A protein surface built from β-strands and loops poses a mixed chemical problem. Its nonpolar side chains favor burial, but the charged and polar groups among them give up water only at a cost, which a binder must repay with well-placed partners. The target here, a Cupin 2 conserved barrel domain-containing protein from Actinomycetota, presents such a surface to a nanobody.

Target sequence: MADLASLIEIQQESTVSRVVMREDGLRVVLFGFDKDQALSEHTAAMPVTIQVLEGKLRVGGEGREVELVPGGVVYLSARLPHTVYAVEPSKMLLSMFDNRG

Starting nanobody: QWQLVESGGGLVQAGGSLRLSCTASGRTIGDYNVGWYRQTAGNEREWVAYIIDVGPTGYADSVKGRFTISRDNAKNTVYLQMNSLKPEDTAVYYCAATNAEDVVFHRAASWDSWGQGTPVTVSS

This is the structural model for those sequences.
Amino acid sequence: MADLASLIEIQQESTVSRVVMREDGLRVVLFGFDKDQALSEHTAAMPVTIQVLEGKLRVGGEGREVELVPGGVVYLSARLPHTVYAVEPSKMLLSMFDNRG
Amino acid sequence: QWQLVESGGGLVQAGGSLRLSCTASGRTIGDYNVGWYRQTAGNEREWVAYIIDVGPTGYADSVKGRFTISRDNAKNTVYLQMNSLKPEDTAVYYCAATNAEDVVFHRAASWDSWGQGTPVTVSS
Repeated sequence: MADLASLIEIQQESTVSRVVMREDGLRVVLFGFDKDQALSEHTAAMPVTIQVLEGKLRVGGEGREVELVPGGVVYLSARLPHTVYAVEPSKMLLSMFDNRG
Repeated sequence: QWQLVESGGGLVQAGGSLRLSCTASGRTIGDYNVGWYRQTAGNEREWVAYIIDVGPTGYADSVKGRFTISRDNAKNTVYLQMNSLKPEDTAVYYCAATNAEDVVFHRAASWDSWGQGTPVTVSS
């Protein structure tokens, strides 16, 4: 697993996902966003981290917004409303800390 | 074999609201990514919204702010709440599901299971 970014290809006018790890208490998912793709405001039952592998994402929550570029990471606690918006074609690594059975 | 059944379609005046339901049988819908598509005669199915099995949602620009996708796992159902309906929202609405590891959410080919469709007509 040497190059996570190579495991997903951005599709035109689309959002893509790929599950890259499913372990006890942890799910890791790659997302590929074409420009202007977004995840609308929602909450998750579990805490997550969002990392950018390529491109630029705008992550919103709690009345503020952060631009993430490669090397950036944000932590979002469970039930915190947030949004994700792709300023340009972007690859995102989502880590989900699933403590359900 | 599992099935998806849409309901809640009908005739409504512009500015009105409808709630579509997509109820699963044979499987637990919460384990799947679910999407809504719509289709007018002579055109390809158009993506409307999706809800990822772990919670995140996405919407087409044409419906953002007016439509909301949600899930009720106790009823094994995904909903599409459609507010401020316009005549151009007239279409047959389909729900679709997949638990595939690789998904292109805006591409109809990525979805393994489809409902039969529920027609929505918005009169002016």

All structures and binding effects described here are computed, not measured. Numbering runs sequentially along each chain and follows no antibody scheme. The mutations lie in the binder's CDR2 and CDR3 loops, and each mutant is made from and compared with the baseline, the best design so far.

## Mutant 1

The mutations p.Asp53Ser and p.Phe105Val remove a charge from CDR2 and a ring from CDR3. The starting design has no reliable modelled pose, so the old contacts are unknown. With both in place, predicted binding falls. The mutant cannot be placed reliably either, leaving the loss unexplained.

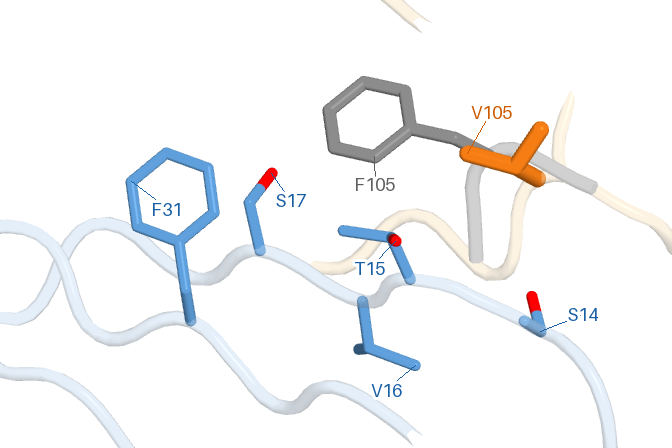
The p.Phe105Val site, with the old side chain gray, the new one orange, and target residues including Thr15, Val16 and Ser17 blue. The close-ups each come from a single predicted structure, whose polar contacts are dashed; the text counts only contacts that most of the models share.

## Mutant 2

Here p.Tyr50Leu and p.Tyr59Met take two rings out of CDR2, while p.Val104Trp adds one to CDR3, all at positions without known partners. Through these changes, predicted affinity falls. The pose remains uncertain, and no single mutation can be blamed.

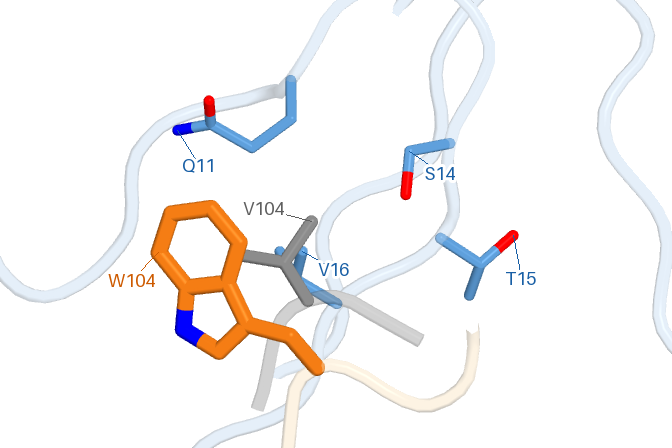
The p.Val104Trp site with target Gln11, Ser14, Thr15 and Val16.

## Mutant 3

In CDR3, p.Glu101Tyr and p.Arg107Phe turn two charged residues, their contacts undefined, into aromatics. For this mutant, we expect weaker binding than the baseline's. One or both charges may be useful, but there is no dependable pose to confirm it.

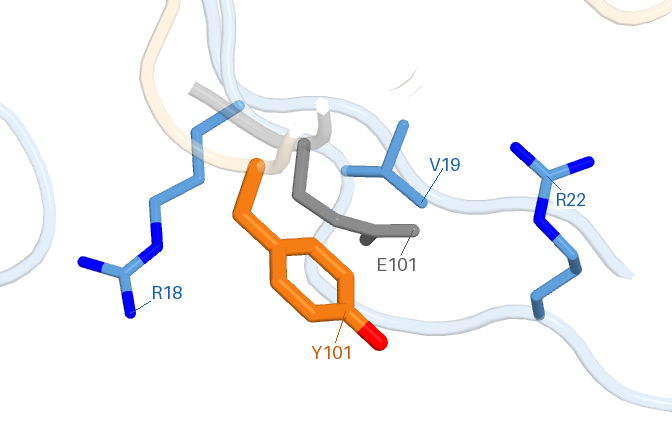
The p.Glu101Tyr site with target Arg18, Val19 and Arg22.

## Mutant 4

Alone, p.His106Asn exchanges a CDR3 imidazole with no assigned contacts for a smaller amide. When binding is assessed, the mutant is predicted to bind about as strongly as the baseline. Its pose is unresolved, and the baseline is unchanged.

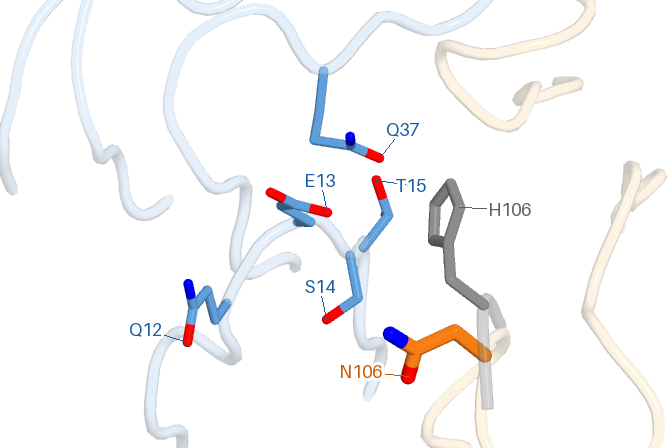
The p.His106Asn site with target Ser14, Thr15 and Gln37.

## Mutant 5

The mutations p.Val54Ile and p.Tyr59Trp enlarge two CDR2 residues, and p.Asp102Gly removes a CDR3 side chain; none has known partners. The net prediction is essentially unaffected binding. Without a trustworthy pose, neutral changes are hard to tell from opposing ones. The starting design remains the baseline.

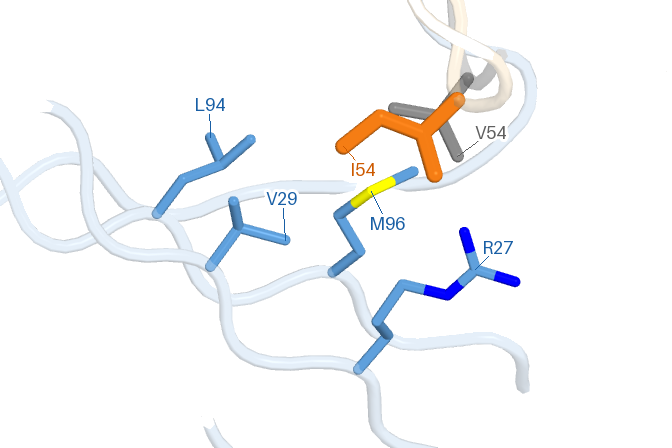
The p.Val54Ile site with target Arg27, Val29, Leu94 and Met96.

## Mutant 6

In CDR3, p.Asp102Glu lengthens an acid and p.Phe105His makes a ring polar, again with the old contacts unknown. Once the binder acquires both, the complex is predicted to be far more stable, and this mutant becomes the baseline.

A credible pose now appears. Glu102 lies against target Val16 and Arg18, forming a salt bridge with the arginine. His105 rests along target Thr15, Val16 and Ser17, pairs backbone to backbone with Thr15, and hydrogen-bonds to Ser17. Longer reach and a ring able to hydrogen-bond plausibly help align CDR3 with this strand, although the two contributions cannot be separated.

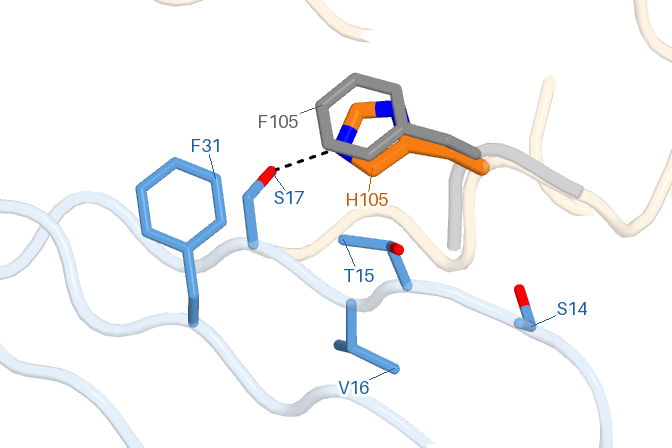
The p.Phe105His site with target Thr15, Val16, Ser17 and Phe31.

## Mutant 7

This mutant combines p.Val54Ile, p.Thr57Ile and p.Val104Asn. In CDR2, Val54 touches target Arg27 and Met96, and Thr57 hydrogen-bonds to the backbone of target Ser40. In CDR3, Val104 lies against target Gln11 and Val16. With all three in place, predicted binding rises, and they are carried forward.

Ile54 additionally reaches target Val29. Ile57 keeps the backbone pairing with target Ser40 and leans on His42. Asn104 stays against target Val16 while hydrogen-bonding to Gln11 and Ser14. Nearby, binder Asp53 switches its salt bridge from target Arg22 to Arg27. The gain may come from fuller nonpolar packing, an amide suited to a polar loop, or both.

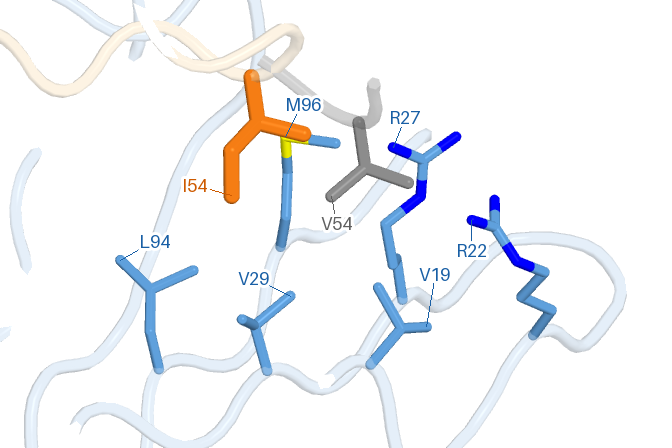
The p.Val54Ile site with target Arg22, Arg27, Val29 and Met96.

## Mutant 8

The mutation p.Trp111Tyr shrinks a CDR3 aromatic that makes no persistent contact with the target. Through this change, predicted affinity rises, giving a new baseline. Tyr111 has no lasting target partner either, though binder Ile54 now meets target Phe31. Direct contacts do not explain the gain; an effect on loop shape is possible.

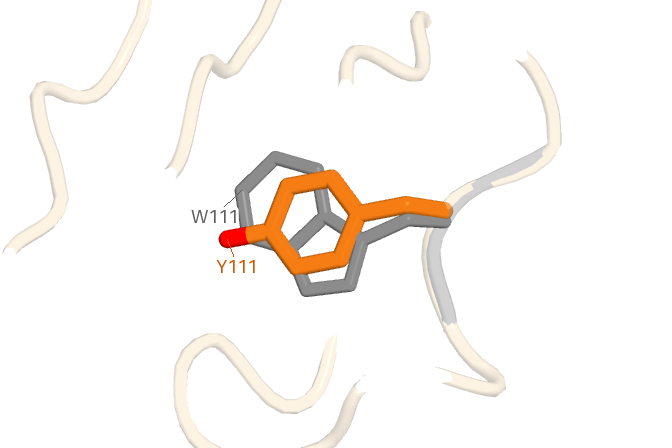
The p.Trp111Tyr site, with no target residue near enough to draw.

## Mutant 9

Two rings grow with p.Tyr50Trp and p.His106Tyr. Tyr50 touches target Leu39, while His106 lies on target Ser14 and Thr15 and hydrogen-bonds to the Thr15 backbone and Gln37. For this mutant, we expect much weaker binding than the baseline's.

Trp50 still touches target Leu39, but Tyr106 retains only the Ser14 contact. The lost hydrogen bonds are a likely cost, though the bulk of Trp50 may contribute.

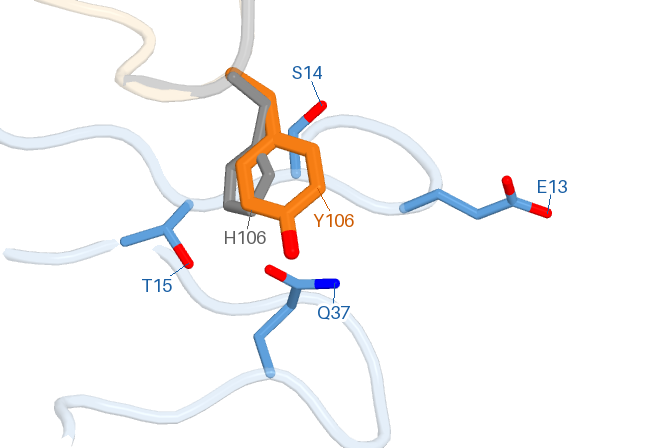
The p.His106Tyr site with target Glu13, Ser14, Thr15 and Gln37.

## Mutant 10

The single mutation p.His105Thr replaces the ring that rests on target Thr15 and hydrogen-bonds to Ser17. Assessed against the baseline, the mutant is predicted to bind less strongly.

Thr105 keeps the backbone pairing and adds a hydrogen bond to the target Thr15 backbone, but loses the packing and the Ser17 bond. Threonine is probably too short to do the ring's work.

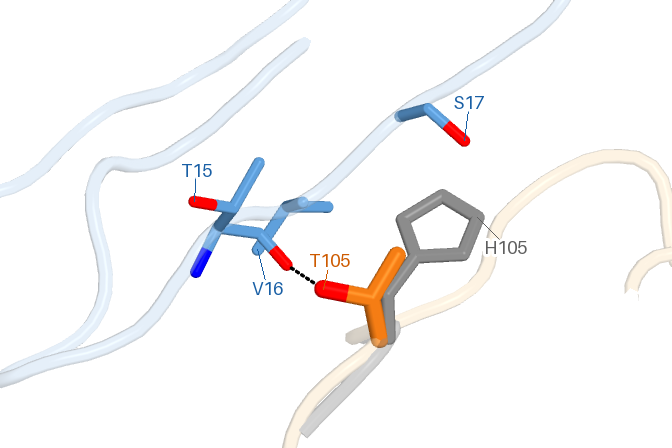
The p.His105Thr site with target Thr15, Val16 and Ser17.

## Mutant 11

In CDR2, p.Ile52Leu and p.Tyr59Arg alter residues that touch target Phe31 and Ser40, respectively. The overall prediction is poorer binding.

Leu52 still meets target Phe31, and Arg59 trades packing on Ser40 for a hydrogen bond. That bond may not repay the cost of ordering a flexible, charged side chain, or leucine's branching may fit less well.

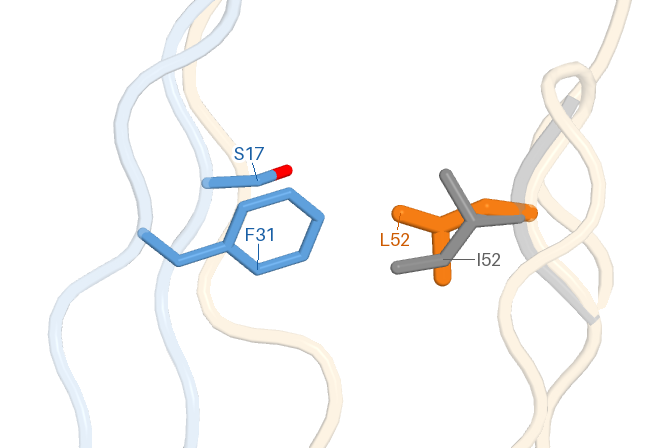
The p.Ile52Leu site with target Ser17 and Phe31.

## Mutant 12

The mutations p.Asp53Glu and p.Ile57Trp enlarge two CDR2 residues. Asp53 forms a salt bridge with target Arg27; Ile57 pairs with the target Ser40 backbone and touches His42. If the binder acquires both, the complex is expected to be far less stable.

Glu53 bridges to target Arg22 instead. Trp57 lies on target Glu41 and His42 and bonds to the Glu41 backbone, but the Ser40 pairing is gone. Binder Ile54 and Pro56 also lose contacts, suggesting that the added bulk displaces the loop.

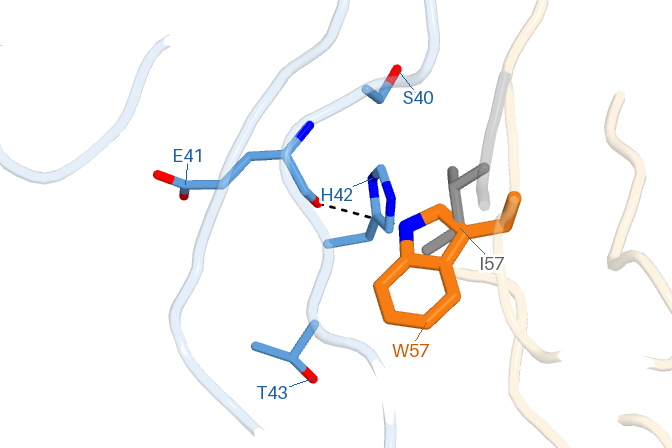
The p.Ile57Trp site with target Ser40, Glu41, His42 and Thr43.

## Mutant 13

Small polar groups replace rings in p.Tyr50Asn and p.His105Ser. Tyr50 touches target Leu39, and His105 engages target Thr15 and Ser17. With these mutations in place, predicted binding falls sharply.

Asn50 has no stable partner, Ser105 keeps only its backbone pairing, and neighboring His106 lets go of target Thr15. Both replacements seem too small to fill the vacated space.

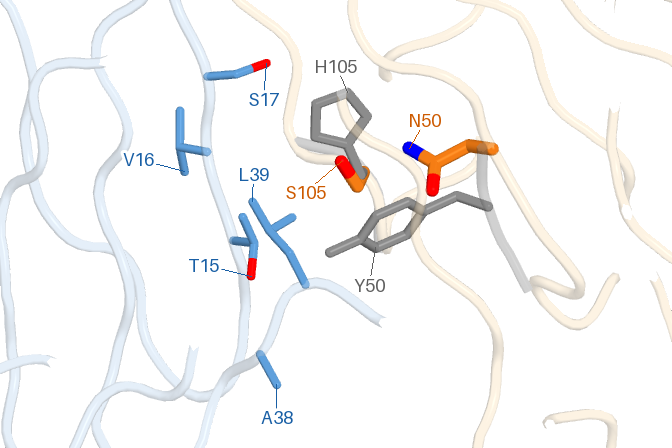
The p.His105Ser and p.Tyr50Asn sites with target Thr15, Ser17 and Leu39.

## Mutant 14

Next, p.Pro56Glu and p.Gly58Tyr alter CDR2. Pro56 sits against target Phe31, Leu39 and His42, while Gly58 only grazes target Ala38 and Ser40. For this pair, we expect binding far weaker than the baseline's.

Glu56 retains only target His42, and Tyr58 takes over the Leu39 contact from binder Tyr50. A carboxylate probably suits this largely nonpolar patch poorly, and replacing proline and glycine may also reshape the loop.

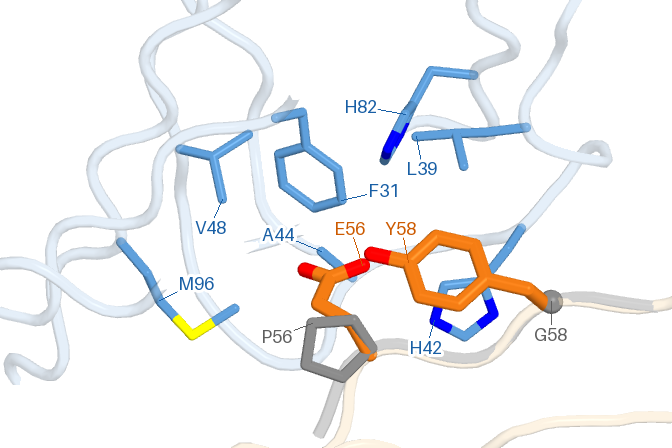
The p.Pro56Glu and p.Gly58Tyr sites, with the old binder overlaid on the new pose, and target Phe31, Leu39 and His42.

## Mutant 15

Consecutive CDR3 residues change in p.Asn104Pro, p.His105Leu and p.His106Lys. Between them, the originals hydrogen-bond to target Gln11, Ser14, Thr15, Ser17 and Gln37. On assessment, the mutant is predicted to bind far less strongly than the baseline.

Pro104 and Lys106 merely brush the target, and Leu105 keeps only the backbone pairing with target Thr15. The proline and leucine side chains cannot hydrogen-bond, and loss of the polar network is the likely cause.

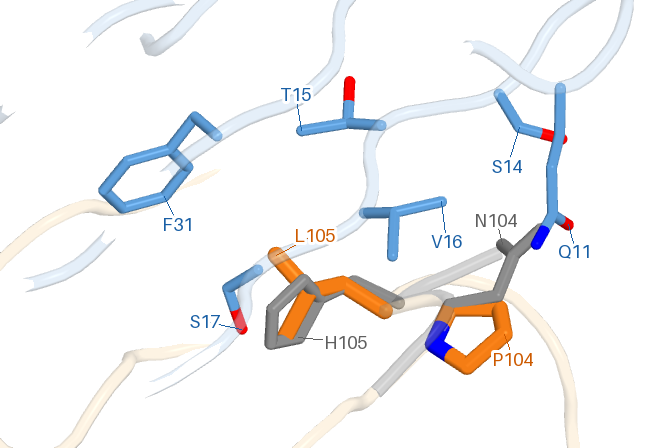
The p.His105Leu and p.Asn104Pro sites with target Gln11, Ser14, Thr15 and Ser17.

## Mutant 16

This mutant pairs p.Glu102Tyr with p.His106Asn. In the baseline, Glu102 lies against target Val16 and Arg18, and His106 engages target Ser14, Thr15 and Gln37. The net prediction is improved binding, and both mutations enter the baseline.

Tyr102 keeps the old packing, reaches target Ile8 and hydrogen-bonds to the Glu9 backbone. Asn106 gives up target Gln37 but retains the Ser14 contact and the bond to the Thr15 backbone. Binder Tyr50 also gains packing and a hydrogen bond with Thr15. Tyrosine's reach is an attractive explanation, since p.His106Asn alone is about neutral in mutant 4, but that comparison uses a different background.

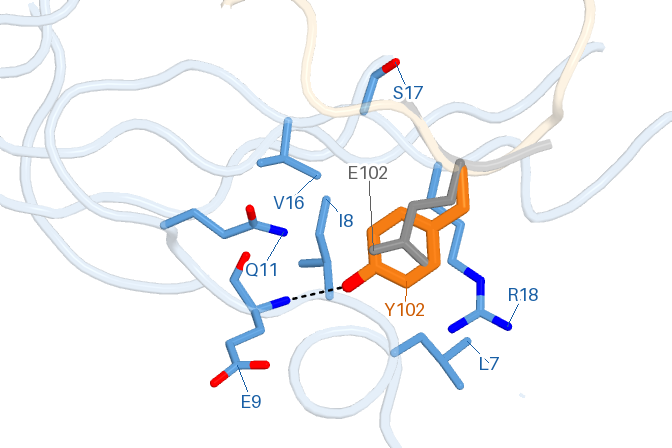
The p.Glu102Tyr site with target Ile8, Glu9, Val16 and Arg18.

## Mutant 17

Here p.Tyr50Trp accompanies p.His105Asn. Tyr50 touches target Thr15 and Leu39 and hydrogen-bonds to the former; His105 rests on target Val16 and bonds to Thr15 and Ser17. Once the binder acquires both, the modelled complex is less stable.

Trp50 preserves the packing but loses the hydrogen bond, whereas Asn105 preserves hydrogen bonding but loses the packing. Each position may need a side chain that does both.

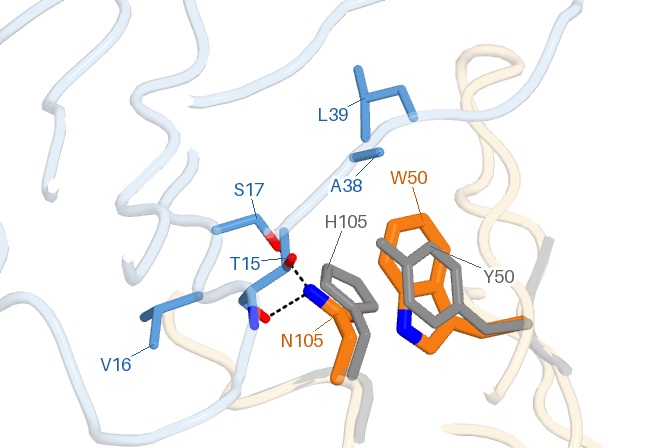
The p.His105Asn and p.Tyr50Trp sites with target Thr15, Val16, Ser17 and Leu39.

## Mutant 18

The mutations are p.Gly55Leu, p.Tyr59Leu and p.Tyr102Trp. Gly55 skims target His42 and Thr43, Tyr59 touches target Ser40, and Tyr102 spans target Ile8, Glu9, Val16 and Arg18. With all three in place, predicted binding falls steeply.

Leu55 meets target Met96, while binder Ile54 loses Met96, Arg27 and Phe31. Leu59 stays on target Ser40 and adds a backbone hydrogen bond. Trp102 gains target Gln11 but loses Ile8 and the Glu9 bond. Crowding of Ile54 and the missing hydroxyl at 102 are both plausible causes.

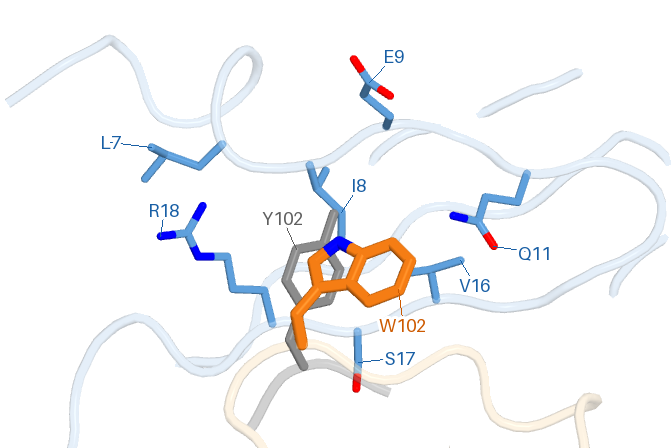
The p.Tyr102Trp site with target Ile8, Glu9, Gln11, Val16 and Arg18.

## Mutant 19

This mutant carries p.Pro56Glu, p.Val103Thr and p.Arg107Asn. Pro56 sits against target Phe31, Leu39 and His42, Val103 pairs with the target Ser17 backbone, and Arg107 hydrogen-bonds to target Gln11. Through these changes, predicted affinity falls greatly.

Glu56 touches target Leu39 and bonds to His42 but leaves Phe31. Thr103 keeps the backbone pairing, and Asn107 has no regular partner. As in mutant 14, glutamate at 56 is suspect, although neither mutant isolates it.

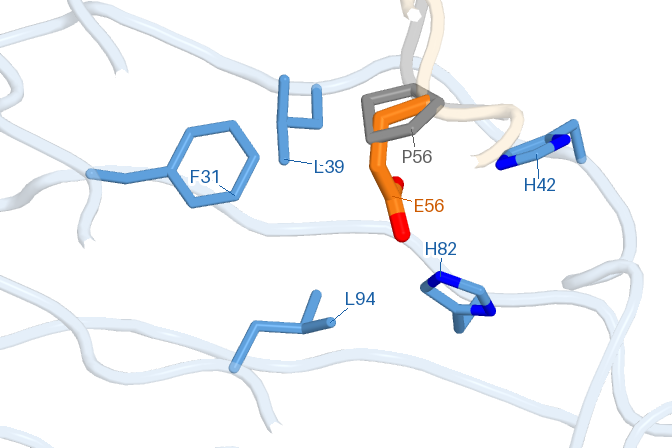
The p.Pro56Glu site with target Phe31, Leu39 and His42.

## What the predictions favor

The best design overall is mutant 16, predicted to bind far more strongly than the start. It carries p.Val54Ile, p.Thr57Ile, p.Asp102Tyr, p.Val104Asn, p.Phe105His, p.His106Asn and p.Trp111Tyr.

Final nanobody: QWQLVESGGGLVQAGGSLRLSCTASGRTIGDYNVGWYRQTAGNEREWVAYIIDIGPIGYADSVKGRFTISRDNAKNTVYLQMNSLKPEDTAVYYCAATNAEYVNHNRAASYDSWGQGTPVTVSS

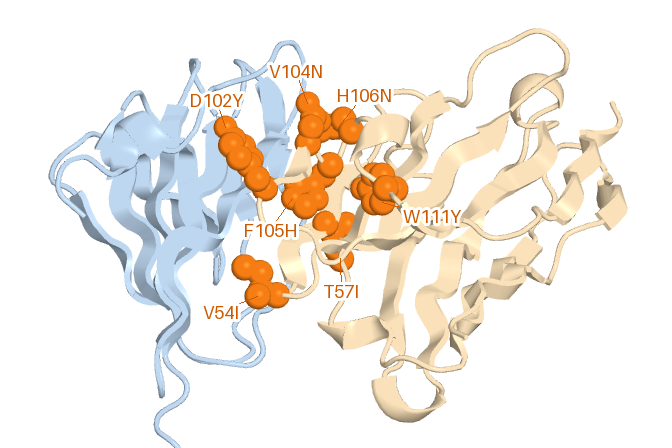
The final complex, with the target pale blue, the binder pale orange, and side chains that differ from the start as orange spheres.

The predictions favor a CDR3 that runs along a target strand, with the backbones of binder Glu101, Val103 and His105 paired to target Val19, Ser17 and Thr15. Its preferred side chains combine packing with hydrogen bonding: tyrosine at 102, histidine at 105, and compact amides at 104 and 106. At the flanks, Glu101 forms a salt bridge with target Arg22, and Arg107 bonds to target Gln11. Tyrosine is preferred to tryptophan at 111, apparently indirectly.

In CDR2, they favor moderately sized nonpolar residues, Ile52, Ile54, Pro56 and Ile57, over the target patch formed by Val29, Phe31, Leu39, His42 and Met96. Around them, Tyr50 bonds to target Thr15, Asp53 pairs with target Arg27, and both Tyr59 and the Ile57 backbone meet target Ser40.

The changes to avoid, mostly inferred from combined mutations, are a charge at binder position 56, bulk in place of Gly55 or Gly58, tryptophan at 50, 57 or 102, and side chains at 104 to 106 that cannot maintain the polar network.